The target was the death-on-curing protein of Clostridium botulinum: MIIETLDKEDIFLIHQQTIEEFGGELGHFDNTDGKVQSILSQQYPSFGYEKYPTIFNKASMLMYFFIKGHCFRDGNKRVGLTVAKVFLGINGIELDLTNEQAIQLTLGIASCTLRNIQIDKFIFEDLTSILEDNSYYEE

The starting design was an 85-residue minibinder: MEEEEESEDDVEEVLKDADFIEALEDDHELDGDEFRKRLRKIRKALRKAKSSGNSEAKSIRRLLLLLYIYFILNSWKSSTDLADL

The two are predicted to dock like this:
Amino acid sequence: MIIETLDKEDIFLIHQQTIEEFGGELGHFDNTDGKVQSILSQQYPSFGYEKYPTIFNKASMLMYFFIKGHCFRDGNKRVGLTVAKVFLGINGIELDLTNEQAIQLTLGIASCTLRNIQIDKFIFEDLTSILEDNSYYEE
Amino acid sequence: MEEEEESEDDVEEVLKDADFIEALEDDHELDGDEFRKRLRKIRKALRKAKSSGNSEAKSIRRLLLLLYIYFILNSWKSSTDLADL
Repeated sequence: MIIETLDKEDIFLIHQQTIEEFGGELGHFDNTDGKVQSILSQQYPSFGYEKYPTIFNKASMLMYFFIKGHCFRDGNKRVGLTVAKVFLGINGIELDLTNEQAIQLTLGIASCTLRNIQIDKFIFEDLTSILEDNSYYEE
Repeated sequence: MEEEEESEDDVEEVLKDADFIEALEDDHELDGDEFRKRLRKIRKALRKAKSSGNSEAKSIRRLLLLLYIYFILNSWKSSTDLADL
């Protein structure tokens, strides 16, 4: 099965829509394009190695890095959650979290520090499991 | 080729249907089952367009993306906690 991936234009559209709907500042930083592209490149193998081989690995990677990556002035948490749901959705998978679950998951990711690599690895493994356990395939 | 004409007809049907859905949702809450039915139709058209090399595959994909974003964000309007993320 070929996994549908996201591109930079998809991310900017998601960001624009979340800001238009719920408010915040639309502005970019000078390095926004580079950061977004760096995250998106993780959807693909590098030097024949695929760090995120499963669809749920990829969804959790996108969610985690868009929440933590500070690509935008505002809306990074909303972008990360929305990106995960959109990525799974275009692949025929519905992520079914209650609003309370989505909030707690998103805030849990956001509260982690980047210098804490062992926690990041543990949270990533847990995140992948949470996404998979709360998803179902649509026809 | 005749395959390209058949693929274009399927793509055009999907694009017209999705345009109507987007217009309606700007004004009102849409039934989740109706949304899922239309999304399934668009996903099917996208798979067909990609497998046949139809030049509209990128447009269908963008439409699918827009509708999915709308559905997700609209489901959050009833939750101020999600909006404050």

The site was largely helical, with a nonpolar stretch that included target L13, I14, F22, L81, V86, I90, I103 and L107, and acidic residues such as E4, D10, E21, E94 and E138. The binder initially met it with helices 3, 4 and 5 and adjoining loops. All structures and outcomes described here were predicted by computation, and none was measured.

## Variant 1

With L64->I and L82->E, the modelled interface deteriorated relative to the starting design, which was kept. Binder I64 only grazed target I90, and E82 lost the leucine's packing against target N99 and I103. A carboxylate probably suited this partly nonpolar patch poorly, although either mutation could have been responsible.

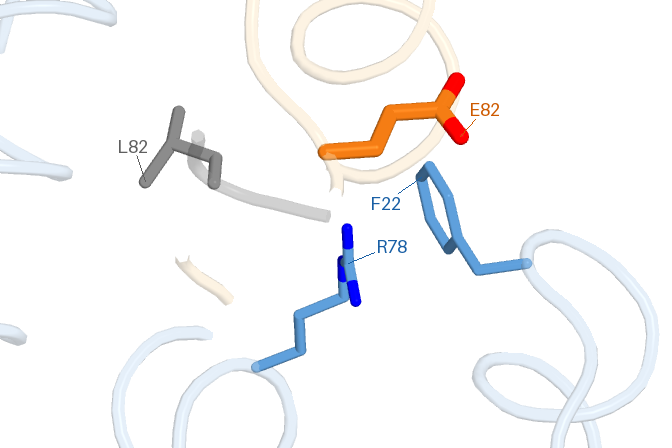
L82->E near target F22 and R78, with the old side chain gray, the new one orange and target residues blue. Only one of the repeated predictions is pictured each time, with dashes for its possible hydrogen bonds; some don't hold up in repeat predictions, and the text doesn't count them.

## Variant 2

E8->T with I72->V improved the interface, giving a new best design so far. Binder position 8 had no stable target contact in either form, while V72 stayed against target K85 but left T82. Binder R40 took over the salt bridge to target E138 from R43, which hydrogen-bonded to the target G89 backbone. The smaller valine may have let the helices settle differently, but its effect was not isolated.

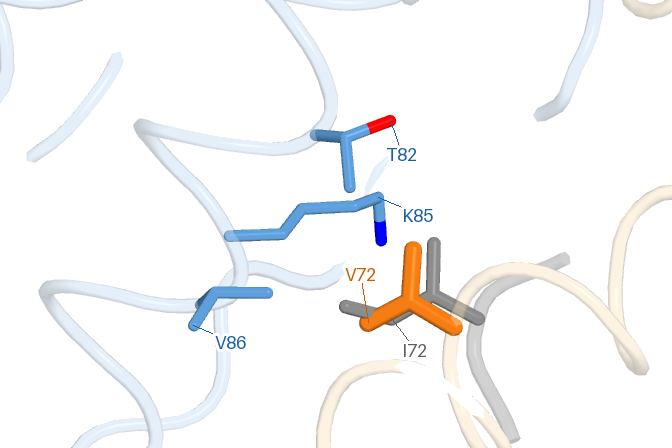
I72->V beside target T82, K85 and V86.

## Variant 3

R61->N and A83->P caused a large deterioration and were discarded. Binder R61 had formed salt bridges with target E4 and D10 and a hydrogen bond to the T5 backbone; the short, neutral asparagine kept none of these. Proline lost the alanine's contact with target F22 and may also have distorted helix 5.

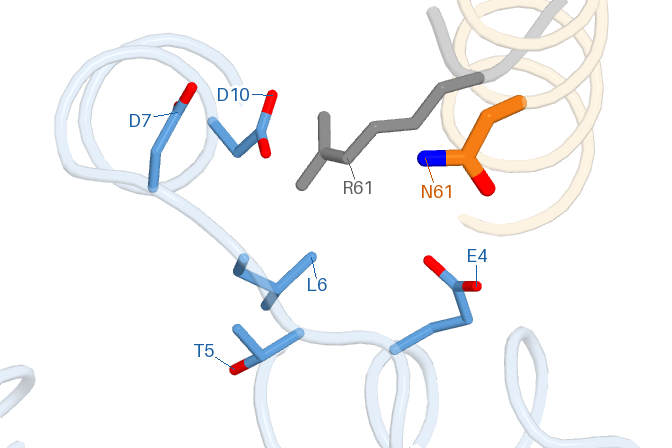
R61->N with target E4, T5, L6, D7 and D10.

## Variant 4

The interface deteriorated sharply with R43->K and L73->A, so neither was kept. Binder K43 exchanged contacts with target G89 and G92 for salt bridges to E94 and E138, while binder R36 and R40 lost theirs to those same residues. A73 still touched target F22 but no longer reached Q17 or T18, which suggested that alanine underfilled the space.

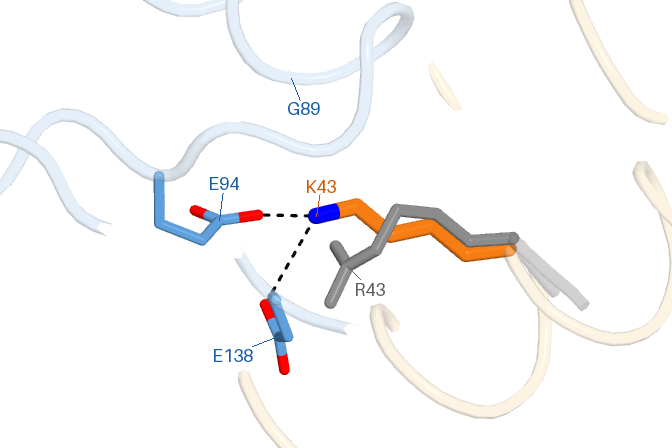
R43->K with target G89, E94 and E138.

## Variant 5

Combining K77->A and L85->A also brought a large deterioration. Binder position 77 made only glancing contact before and after, whereas L85 had lain against target K77, T106 and L107. Losing the leucine's packing was the likelier cause, and the best design so far stood.

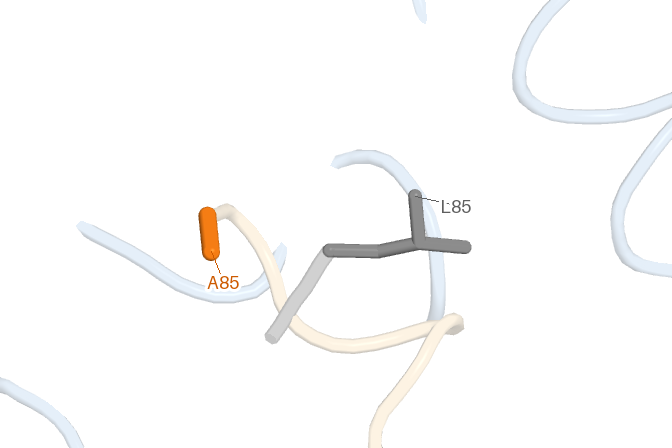
L85->A, with no target residue close enough to be drawn.

## Variant 6

R47->K with D81->W left the interface essentially unchanged and was not adopted. Neither residue at binder position 47 engaged the target steadily. W81 extended the contact with target I103 to L81, N99 and A102, but binder W76 lost target F22 and R78, so gains and losses may have cancelled.

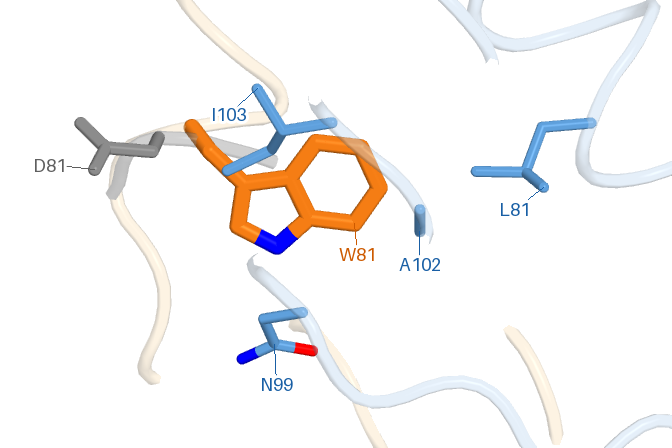
D81->W against target L81, N99, A102 and I103.

## Variant 7

L65->V and Y68->A improved the interface, and both were carried forward. Binder V65 kept target D10 and added I90, while A68 rested on target V86 where the tyrosine had met G89. Elsewhere, binder L46 and F71 gained target E4 and E94, respectively, and R61 switched a salt bridge from target E4 to D7. Together, the smaller side chains plausibly let helix 4 sit more snugly.

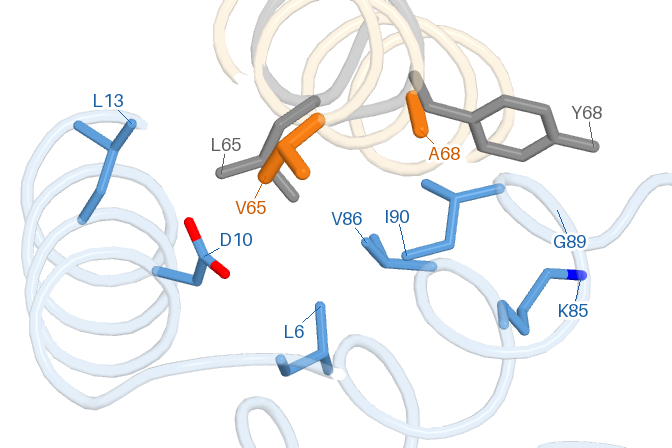
L65->V and Y68->A near target D10, V86, G89 and I90.

## Variant 8

After L73->V and L85->E, the interface deteriorated, and the pair was dropped. Binder V73 touched target E21 instead of Q17 and F22. E85 gave up the leucine's packing on target I103, T106 and L107, a mostly nonpolar surface expected to disfavor a charge.

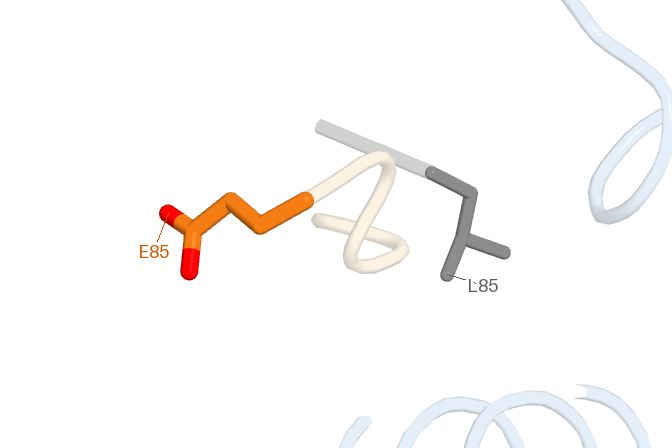
L85->E, with no target residue within drawing range.

## Variant 9

Little changed with W76->M and K77->R, and neither was retained. Binder M76 kept target F22 but lost L81, and R77 preserved the salt bridge to target E21. Each replacement apparently retained enough of the original chemistry, nonpolar at 76 and basic at 77.

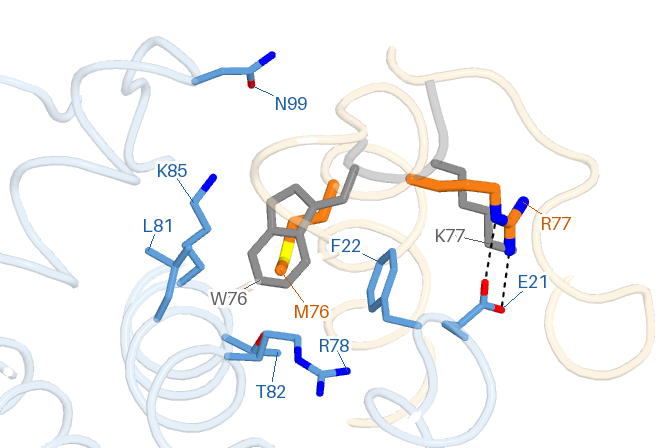
W76->M and K77->R near target E21, F22 and L81.

## Variant 10

V65->W with V72->Y produced a large deterioration and was rejected. The binder's valines had fitted against target D10 and I90, and T82 and K85, respectively. The aromatic variant could not be placed reliably on the target, so crowding was a reasonable but unconfirmed explanation.

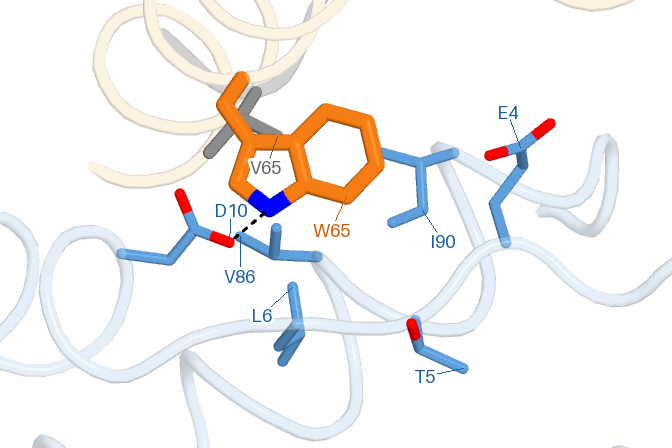
V65->W near target L6, D10, V86 and I90.

## Variant 11

The interface deteriorated under R61->N and A83->I, leaving the best design so far in place. Binder N61 lost the salt bridges to target D7 and D10 and the hydrogen bond to T5, while I83 moved off target F22. As in variant 3, the acidic patch seemed to need a long, positive side chain.

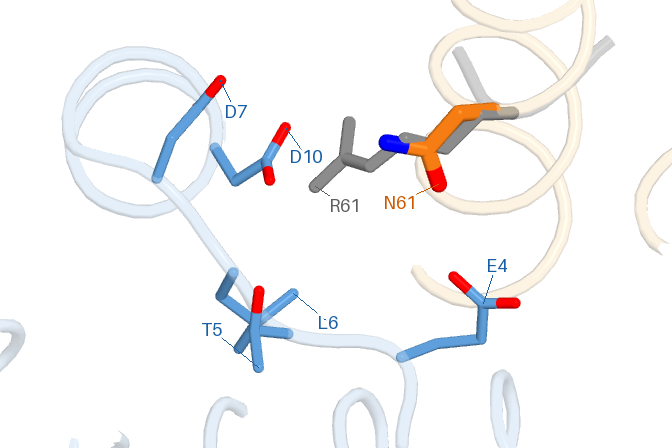
R61->N beside target E4, T5, D7 and D10.

## Variant 12

H28->R with A83->I made no appreciable difference and was not kept. Binder position 28 went from brushing target E21 to having no stable contact, and I83 lay against target F22 as alanine had. This tolerance of isoleucine pointed to R61->N as the main liability in variant 11.

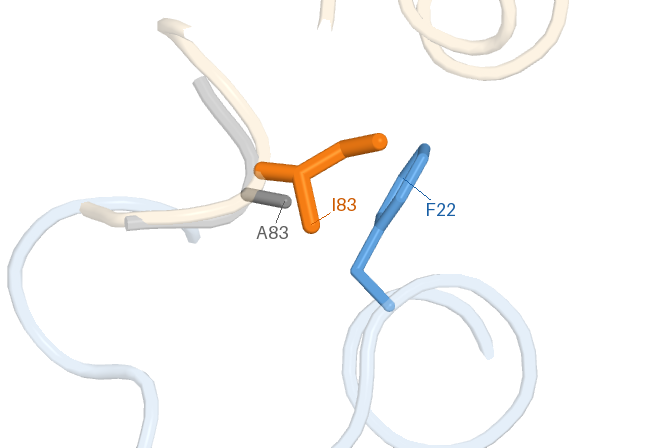
A83->I beside target F22.

## Variant 13

R43->Y and V72->I led to a deterioration and were set aside. Binder Y43 lay along target I90, N91 and G92 but lacked the arginine's hydrogen bond to the G89 backbone. I72 added target V86, yet binder I69 lost it and V65 lost target I90. In line with variant 2, extra bulk at 72 may have displaced neighboring residues.

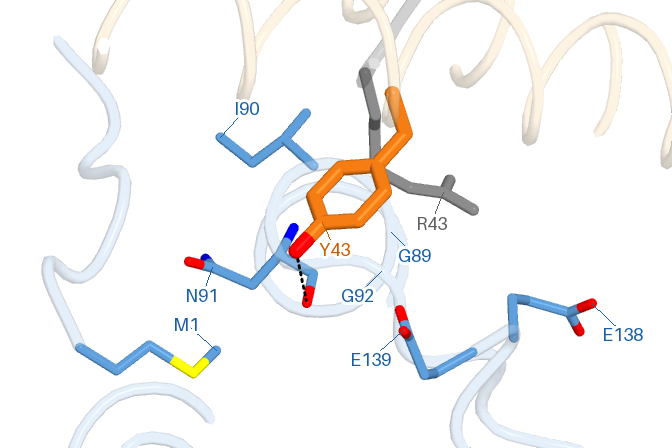
R43->Y near target G89, I90, N91 and G92.

## Variant 14

The single mutation L82->F improved the interface and became part of the best design so far. Where leucine had touched target N99 and I103, the ring kept I103 and reached F22, R78 and L81. The gain belonged to this mutation and probably reflected fuller occupation of a hydrophobic pocket.

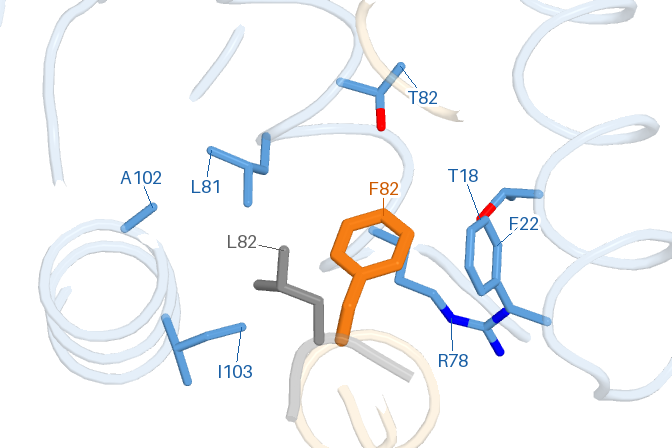
L82->F among target F22, R78, L81 and I103.

## Variant 15

With V65->F and F82->T, the interface deteriorated greatly, and both were discarded. Binder F65 spread across target L6, D10, L13, I14 and V86 but left I90. Binder T82 made a backbone hydrogen bond to target R78 and lost the ring's packing. Emptying that pocket probably contributed, and the bulk at 65 may have too.

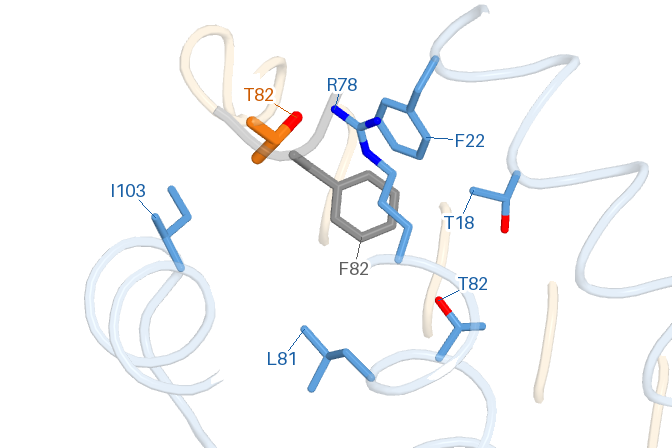
F82->T near target F22, R78, L81 and I103.

## Variant 16

K50->R and K77->R left the interface about level and were not carried forward. Binder R50 maintained the salt bridge to target E4. R77 formed one to target E21, while binder R43 lost its own to target E139. Lysine and arginine appeared interchangeable at the two mutated positions.

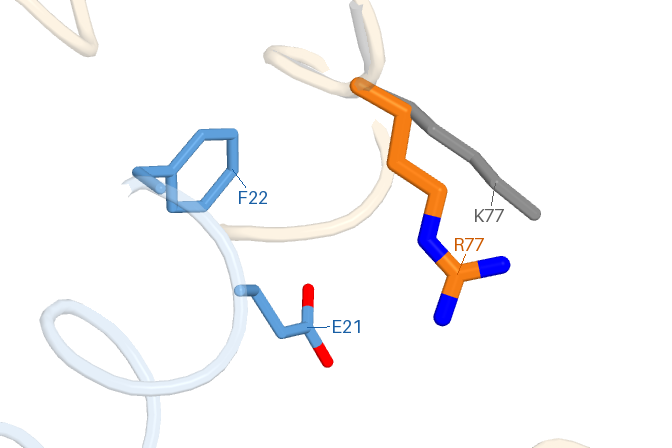
K77->R beside target E21 and F22.

## Variant 17

A deterioration followed R47->E and L85->V, so neither was kept. Binder R47 had by now formed a salt bridge with target E139, which glutamate could not replace. V85 kept target K77 and I103 but fell short of R78, T106 and L107, suggesting that length mattered as well as hydrophobicity.

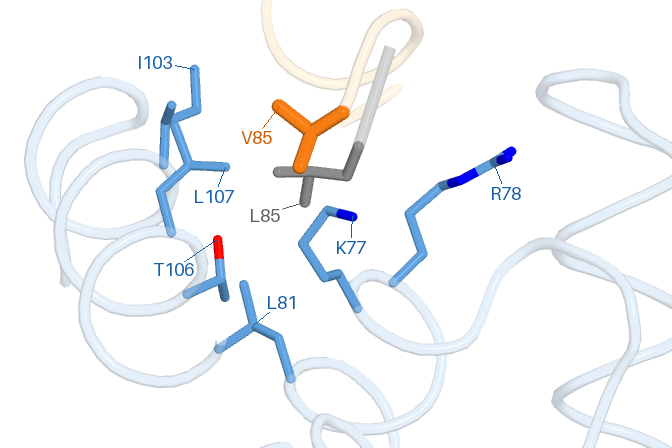
L85->V near target K77, I103, T106 and L107.

## Variant 18

L46->E with L64->I made the interface deteriorate markedly, and the pair was rejected. Binder E46 put a negative charge beside target E4, where leucine had packed, and I64 again scarcely reached target I90. Binder R40 and R43 lost their salt bridges to target E138 and E139. Charge repulsion and looser packing may both have contributed.

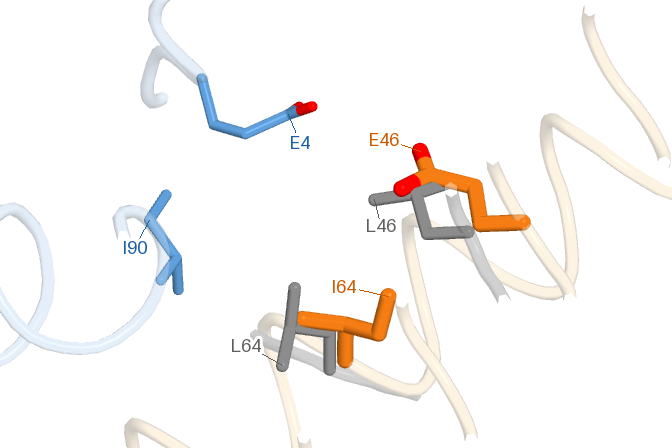
L46->E and L64->I beside target E4 and I90.

## Final design and target preferences

The overall best was variant 14, which carried E8->T, L65->V, Y68->A, I72->V and L82->F: MEEEEESTDDVEEVLKDADFIEALEDDHELDGDEFRKRLRKIRKALRKAKSSGNSEAKSIRRLLVLLAIYFVLNSWKSSTDFADL

Its modelled interface was confidently predicted and greatly improved over the start.

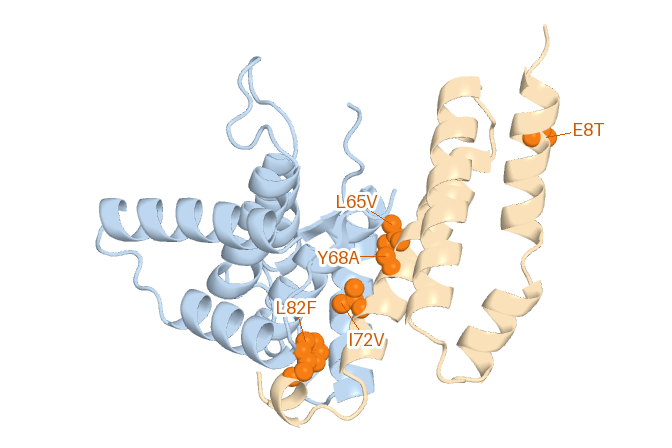
The final complex, with the target pale blue, the binder pale orange and side chains that differ from the start as orange spheres.

The predictions favored a hydrophobic core flanked by positive charge, although most mutations were tested only in pairs. At the binder's C-terminal end, the preferred residues were phenylalanine at 82, in the pocket of target F22, R78, L81 and I103, and leucine at 85, reaching target T106 and L107. Along helix 4, they were compact side chains at 65, 68 and 72, facing the target's V86 region, leucine at 64 and 73, and a large nonpolar residue at 76.

Binder R61 suited target T5, D7 and D10, and R43 suited the target G89 backbone. Basic residues at binder 36, 40, 47 and 50 complemented target E94, E138, E139 and E4. The predictions argued against acidic residues at binder 46, 47, 82 and 85, shorter side chains at 61, 73, 82 and 85, and aromatic bulk at 65 and 72.